Nanobody substitutions against an SH3 domain-containing protein

Target, an SH3 domain-containing protein from Rhodobacterales: MGSHQVVADWDAAYDDPILLKEGEEFWLTGKTDNWDGYVWVWAKNQAGQEGWIPDNLANSIGSKTYATTDFSALELTCRQGEELHGRAETHGWVLCKNAVGLEGWVPAKNLKRIPNP

Starting nanobody (VHH), numbered sequentially along the chain: EVQLLESGGGEVQPGGSLRLSCAASGFTVSDYAMSWYRQAPGKQREWVSTITIKGRTYYAESVKGRFTISRDNAKNTLYLQMSSLRAEDTAVYYCAKKGGMGSRSGGGSTSWGQGTLVTVKP

Predicted starting complex, target first:
């Protein structure tokens, strides 16, 4: 992970993104989506938030499902030319932080990695 | 197969109104954030408006107060009600199934319709 330049605008839809804590029990509805070769599953947490999550966040033990890591579905609005710092990548998305410290997911297709100066 | 079919464009005088429609098939509109974009001749495509799954609406500053996004889940259709139209609103308008993590969209690319032309005469 490292510096990225935004090569196409991304407009986040800030609508109560699902949050999971590592080890938290949550529920799968059975909805799945196969997008760009990645599997996404529809999840509902204990607070009633819902959203698509990467399928590898679900750890099923018996009849129960638990989160494998902390996760936020929050996206980051960004504009072409902006530099962002990426710290994680999954399922075609990069978790980025902007110059003012806001953090959220941006599609990897909207980014170009910047080699270290 | 995801399909988006825009309609309702046409020629209108300044100050006039139009209602654009986007009929969707291959997915359920209410399961995704849905957006309108537009592209004027010689310009890049620009975001106009978004409605989220929970019904929250967002607008580009240039259209706030003049445009209203809505949907009809029974008809699987997205709408853009445009009023107080200006010459600078002339563009091809595109309906989009918004890719996204926080809006119940899958992690993929935005899917687009073919567009419908809106011309606001001088």
């Amino acid at each position: 992970m490292g510096s990225h330049q935004v090569v196409a605008d991304w407009d986040a839809a800030y609508d109560d993104p699902i949050l999971l804590k590592e080890g938290e029990e949550f529920w799968l509805t059975g909805k799945t989506d196969n997008w760009d070769g990645y599997v996404w599953v529809w999840a509902k947490n204990q607070a009633g938030q819902e959203g698509w999550i990467p399928d590898n966040l679900a750890n099923s033990i018996g009849s129960k499902t638990y989160a494998t890591t902390d996760f936020s579905a929050l996206e980051l609005t960004c504009r072409q030319g902006e530099e962002l710092h990426g710290r994680a990548e999954t399922h075609g998305w990069v978790l980025c932080k902007n110059a003012v410290g806001l953090e959220g997911w941006v599609p990897a297709k909207n980014l170009k990695r910047i080699p270290n100066p | 197969e995801v399909q988006l079919l825009e309609s309702g464009g046409g020629e209108v005088q300044p100050g006039g109104s139009l209602r654009l429609s986007c009929a969707a098939s291959g997915f359920t509109v209410s399961d995704y954030a849905m957006s309108w974009y537009r592209q004027a001749p010689g310009k890049q495509r620009e975001w106009v408006s978004t409605i989220t799954i929970k019904g929250r609406t967002y607008y580009a500053e240039s259209v706030k107060g003049r445009f209203t996004i809505s949907r009809d889940n029974a008809k699987n259709t997205l709408y853009l009600q445009m009023s107080s139209l200006r010459a600078e609103d002339t563009a091809v308008y595109y309906c989009a199934k918004k890719g996204g993590m926080g809006s119940r969209s899958g992690g993929g690319s935005t899917s687009w319709g073919q567009g419908t032309l809106v011309t606001v005469k001088p």

All structures and binding outcomes here are computed predictions, and none comes from an assay.

1. Tyr32Lys in the binder's CDR1, with Met101Lys and Gly108Leu in CDR3, is likely detrimental to binding relative to the reference (the best design so far, here the starting nanobody). Two large uncharged side chains become cationic. Neither sequence can be placed reliably on the target, so contacts offer no explanation.

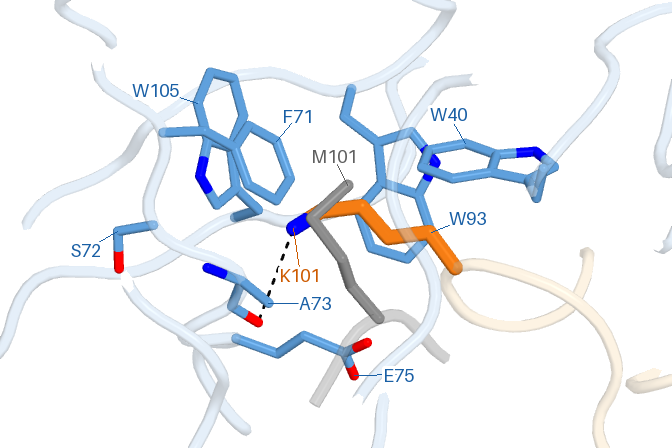
Met101Lys near target Trp40, Trp93 and Trp105, with the old side chain gray, the new one orange and target residues blue. Each close-up shows one of several predicted models, with close polar atoms joined by dashes; the text follows the consensus of the predictions, so the two can differ.

2. As far as predicted binding goes, Arg56Lys in CDR2 with Gly102Ile in CDR3 is detrimental. The first substitution keeps a positive charge, while the second puts a branched side chain at a flexible loop position. The binding mode remains uncertain, and both are dropped.

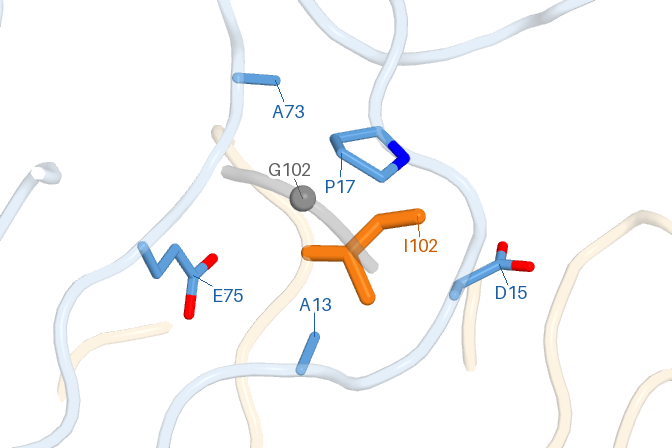
Gly102Ile near target Ala13, Ala73 and Glu75.

3. Lys54Thr in CDR2, with Lys97Phe and Met101Lys in CDR3, is predicted to make the nanobody bind worse. Met101Lys again appears in a poorer design, but with accompanying changes and no dependable pose, it cannot be singled out.

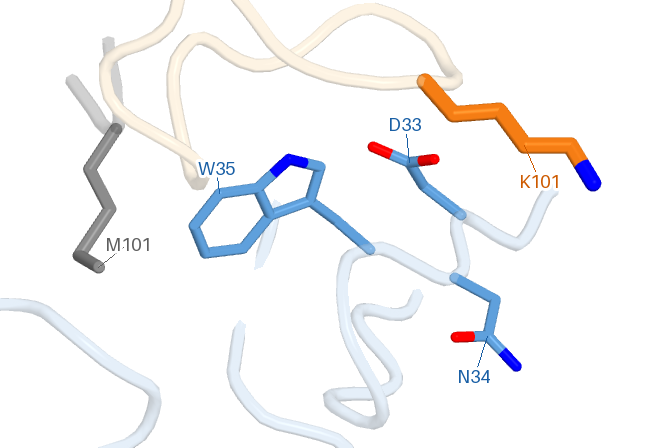
Met101Lys near target Asp33, Asn34 and Trp35, with the old binder overlaid on the new pose.

4. With Lys54His, Lys97Val and Gly108Val, the modelled interface is about as good as that of the reference. Removing two positive charges and adding two valines to CDR3 does not settle the binder on a site. The reference stays.

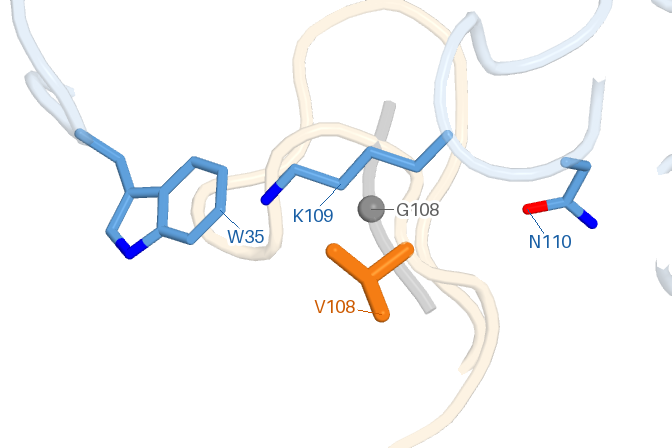
Gly108Val near target Trp35, Lys109 and Asn110, with the old binder overlaid on the new pose.

5. Thr52Lys, Gly100Val and Gly107Trp are together likely detrimental to binding. CDR2 gains a long cationic side chain, and two CDR3 glycines give way to bulkier residues. This may restrict the loop unfavorably, though there are no trustworthy contacts to check.

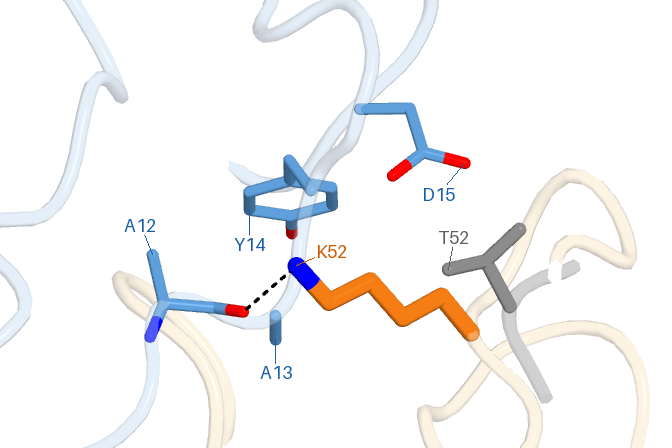
Thr52Lys near target Ala13, Tyr14 and Asp15.

6. For predicted binding, the combination of Lys54Tyr, Lys97Met and Met101Leu is roughly neutral. Two lysines become uncharged and position 101 stays hydrophobic. The binder's placement is still unresolved, and nothing is carried forward.

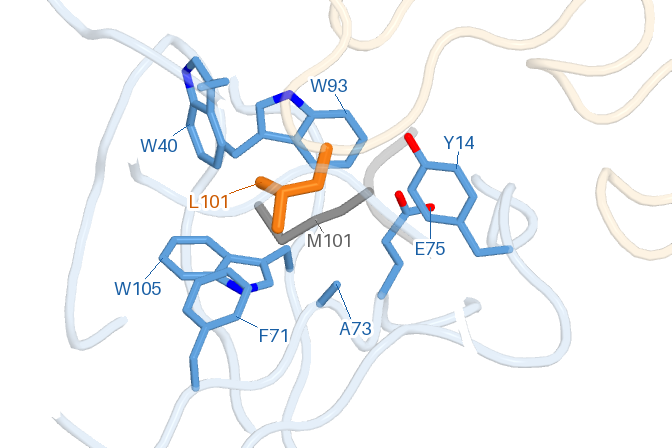
Met101Leu near target Trp40, Trp93 and Trp105.

7. Lys97Val, Gly108Tyr and Ser109Gly are expected to leave binding much the same. CDR3 loses a charge and gains an aromatic ring, with a glycine shifted one place along. No convincing pose emerges, and the reference stands.

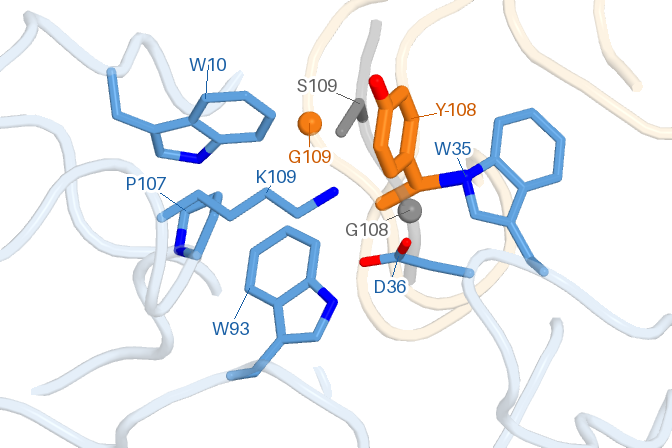
Gly108Tyr and Ser109Gly near target Trp35, Trp93 and Pro107.

8. Tyr32Ser, Ser103Tyr and Ser109Asp give an interface that is likely on a par with the reference. In effect, a ring moves from CDR1 to CDR3, which also gains a negative charge. The model still cannot assign these residues firm partners.

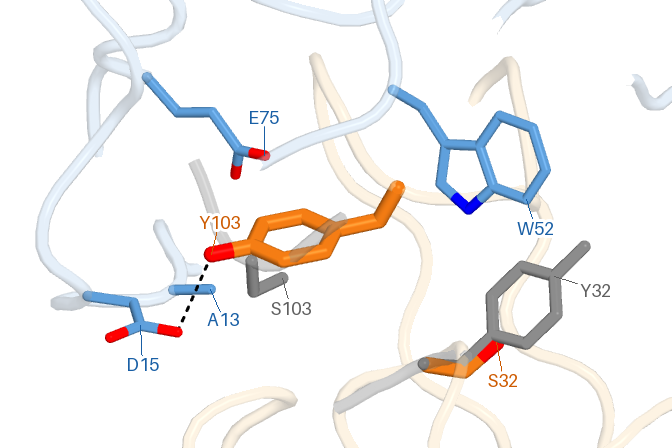
Ser103Tyr and Tyr32Ser near target Asp15, Trp52 and Glu75, with the old binder overlaid on the new pose.

9. Asp31Ser, Thr52Ser and Ser109Ala are likely neutral as a set. They trim a carboxylate from CDR1, a methyl from CDR2 and a hydroxyl from CDR3. They offer little new surface for packing, and the pose stays undefined.

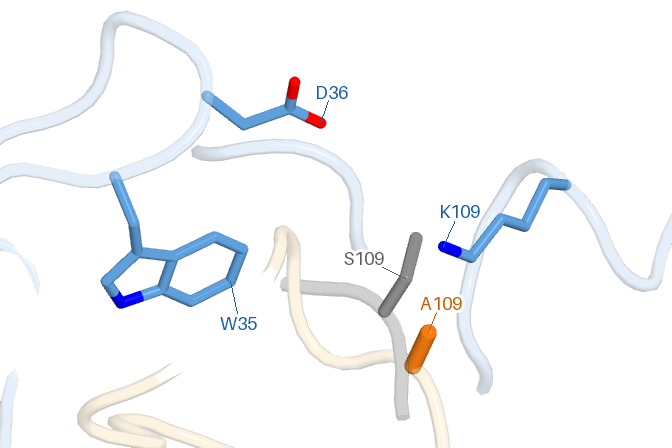
Ser109Ala near target Trp35, Asp36 and Lys109.

10. As far as computed binding goes, Lys97Val, Arg104His and Ser111Leu are about neutral. Once more, a less cationic, more hydrophobic CDR3 is not enough to define a binding mode, and the substitutions are set aside.

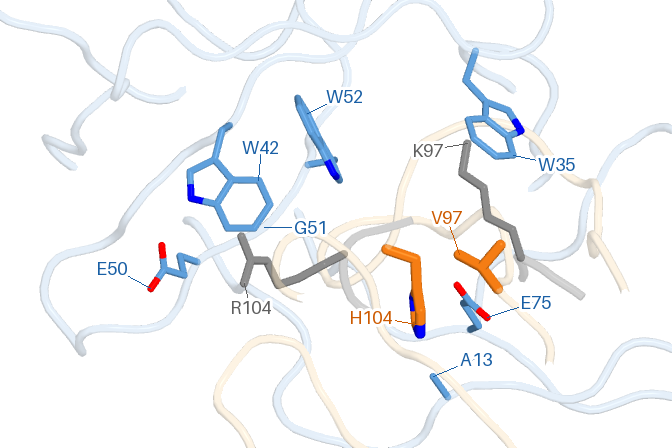
Arg104His and Lys97Val near target Trp35, Trp42, Glu50 and Trp52.

11. Gly102Lys, Ser103Val and Gly107Ile are predicted to weaken binding. Three small CDR3 residues grow, with no reliable contacts to explain the cost. Every poorer design so far introduces a lysine, although never alone. The starting nanobody remains the reference.

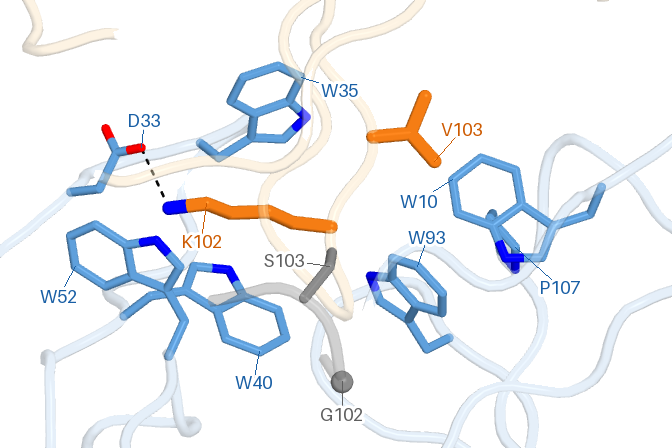
Gly102Lys and Ser103Val near target Trp35, Trp40 and Trp93, with the old binder overlaid on the new pose.

12. With Tyr32Phe, Gly100Pro and Gly102Ser, the predicted interface is far better than that of the reference. The binder now has a well-defined pose. Its Phe32 rests against target Asp33 and Trp52, its Pro100 sits among target Trp35, Trp40 and Trp52, and the backbone of its Ser102 hydrogen-bonds to target Glu75. Proline both stiffens a loop and stacks well on indole rings, which plausibly suits this tryptophan-rich surface, but the gain belongs to the three substitutions jointly. This design becomes the reference.

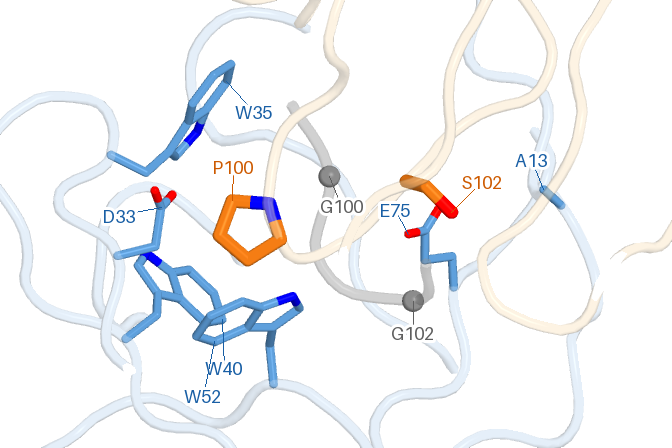
Gly102Ser and Gly100Pro near target Trp35, Trp40, Trp52 and Glu75, with the old binder overlaid on the new pose.

13. Arg56Phe, Lys98Leu and Ser105Gly are likely beneficial for binding relative to the reference. Arg56 hydrogen-bonds to the backbone of target Tyr14, whereas Phe56 lies against target Tyr14 and Asp15. In CDR3, Lys98 only grazes target Trp35, and Leu98 has no lasting target contact. Ser105 hydrogen-bonds to target Asp11, which Gly105 merely brushes. A salt bridge between binder Lys97 and target Asp33 also disappears. The new aromatic packing may outweigh these polar losses, though changes in loop shape could contribute. All three substitutions enter the reference.

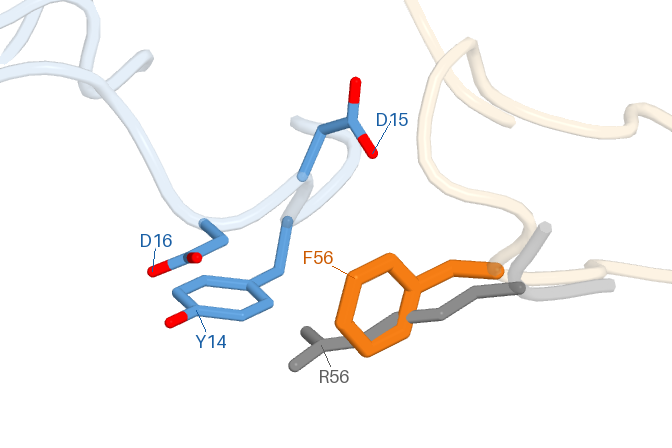
Arg56Phe near target Tyr14, Asp15 and Asp16.

14. For predicted binding, Ile53Lys, Phe56Trp and Arg104Glu are strongly detrimental. The defined pose is lost. In the reference, Ile53 packs against target Trp42 and bonds through its backbone to target Asp15, Phe56 covers target Tyr14 and Asp15, and Arg104 runs along target Asp11 to Ala13, pairing backbones with Asp11. Glutamate may be repelled by that aspartate, lysine may be a poor replacement for a compact hydrophobe, and tryptophan may be too large. None is kept.

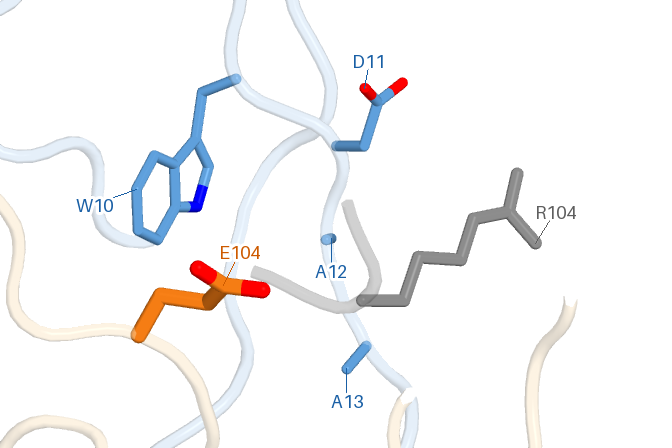
Arg104Glu near target Trp10, Asp11 and Ala13, with the variant overlaid on the earlier pose.

15. Lys54His and Ser109Asn are predicted to make the nanobody bind better. Lys54 hydrogen-bonds to the backbones of target Asp15, Asp16 and Glu50. Of these bonds, His54 retains only the one to Glu50, but it also packs against that residue, while preserving its own backbone bond and packing with Asp15. Asn109 reaches target Trp35, where Ser109 has no persistent partner. Added packing at either site could explain the gain, and both substitutions are carried forward.

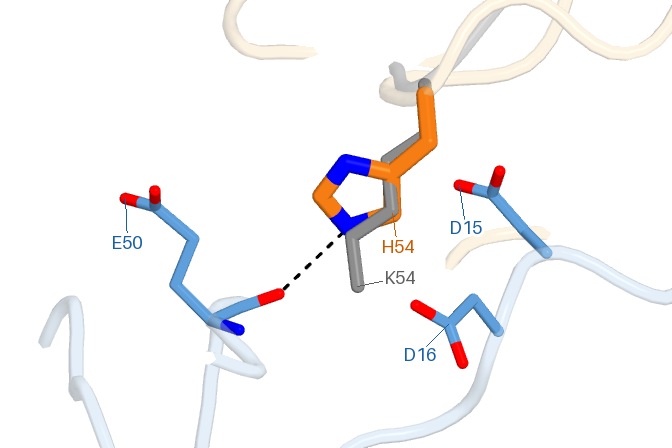
Lys54His near target Asp15, Asp16 and Glu50.

16. With Lys97Leu, Ser103Asn and Arg104Asn, the interface is likely far worse than that of the reference. The variant cannot be placed with confidence. In the reference, Lys97 hardly reaches target Trp35, Ser103 fits against target Trp10, and Arg104 now forms a salt bridge with target Asp11. Short, neutral asparagine cannot supply that bridge, a plausible cost given design 14, although neither design changes Arg104 alone.

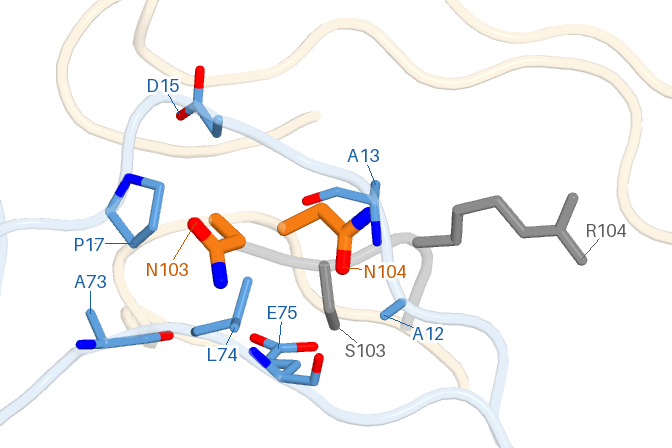
Ser103Asn and Arg104Asn near target Ala13, Asp15 and Glu75, with the variant overlaid on the earlier pose.

17. Met101Leu with Ser103Tyr is likely very detrimental to binding. In the reference, Met101 nestles among target Trp40, Trp93 and Trp105, and Ser103 meets target Trp10, but the variant has no reliable pose. Methionine's flexible, sulfur-bearing chain may fit between indole rings better than branched leucine, or tyrosine may crowd a space suited to serine. The reference is unchanged.

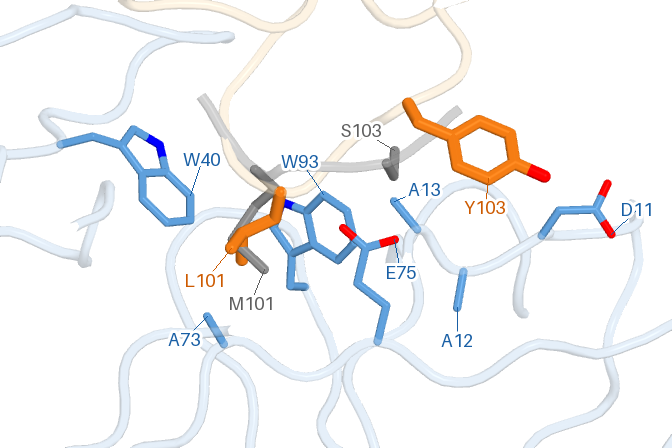
Met101Leu and Ser103Tyr near target Asp11, Trp40 and Trp93.

18. As far as modelled binding goes, Phe56Arg, Pro100Gly and Asn109Ser are highly detrimental. These reversions remove the phenyl ring on target Tyr14 and Asp15, the proline among target Trp35, Trp40 and Trp52, and the asparagine against Trp35. The placement becomes uncertain. Design 12 holds a pose with both Arg56 and Ser109, so the loss of proline is the leading suspect, though it is not tested alone.

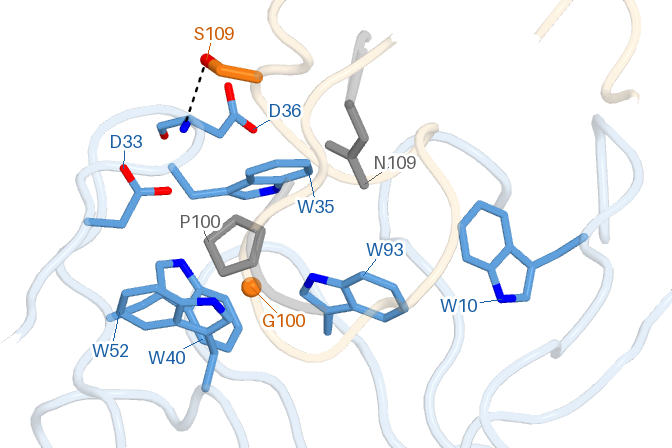
Pro100Gly and Asn109Ser near target Trp35, Trp40 and Trp52.

19. Phe32Ile, Thr52Met and Tyr58Met are expected to make the nanobody bind far worse. No clear pose survives. In the reference, Phe32 contacts target Asp33 and Trp52, Thr52 hydrogen-bonds to and packs against target Asp15, and Tyr58 in CDR2 rests on target Ala13 while bonding to the backbone of target Tyr14. Losing two rings and two hydroxyls probably costs both packing and hydrogen bonds. The substitutions are dropped.

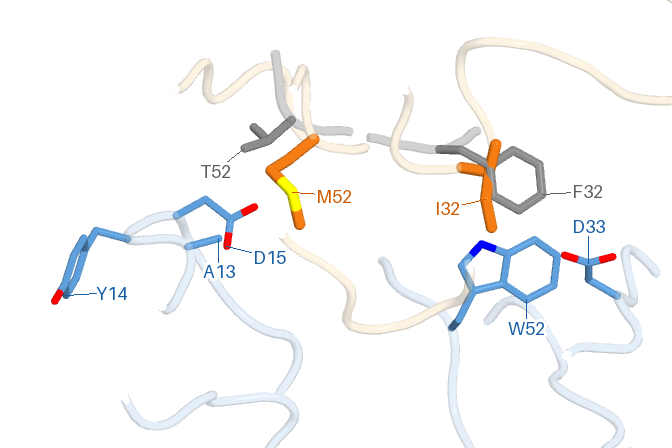
Phe32Ile and Thr52Met near target Asp15, Asp33 and Trp52.

The best overall is design 15, predicted to bind far better than the starting nanobody. It carries Tyr32Phe, Lys54His, Arg56Phe, Lys98Leu, Gly100Pro, Gly102Ser, Ser105Gly and Ser109Asn.

Final sequence: EVQLLESGGGEVQPGGSLRLSCAASGFTVSDFAMSWYRQAPGKQREWVSTITIHGFTYYAESVKGRFTISRDNAKNTLYLQMSSLRAEDTAVYYCAKLGPMSSRGGGGNTSWGQGTLVTVKP

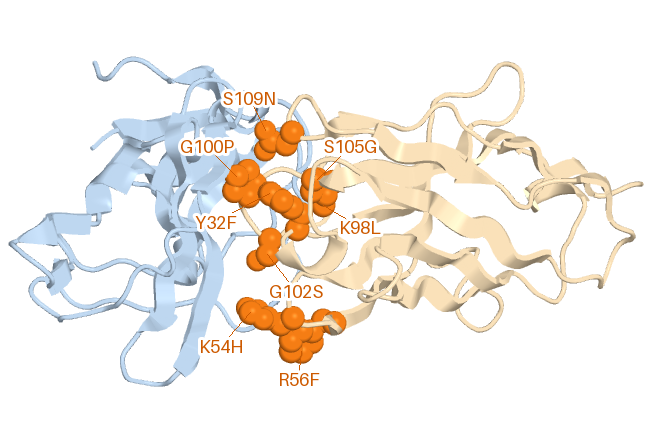
The final complex, with the target pale blue, the binder pale orange and side chains that differ from the start as orange spheres.

The predictions favor a binder that fits closely against the target's tryptophans: a rigid proline at 100 for Trp35, Trp40 and Trp52, a flexible methionine at 101 for Trp40, Trp93 and Trp105, a phenyl ring at 32 for Trp52, and a compact hydrophobe at 53 for Trp42. A small serine at 103 and an asparagine at 109 add contact with target Trp10 and Trp35, respectively.

Along the target's acidic loop, they favor arginine at 104 for Asp11, a small hydroxyl side chain at 52 for Asp15, and the rings of binder His54, Phe56 and Tyr58 over target Ala13 to Asp15. Elsewhere, binder Asp31 pairs with target Lys31.

They disfavor designs with glycine at 100, an acidic or neutral residue at 104, larger residues at 103, aliphatic replacements at 32, 52 and 58, or new lysines in the loops. Each preference is inferred from substitutions made in groups.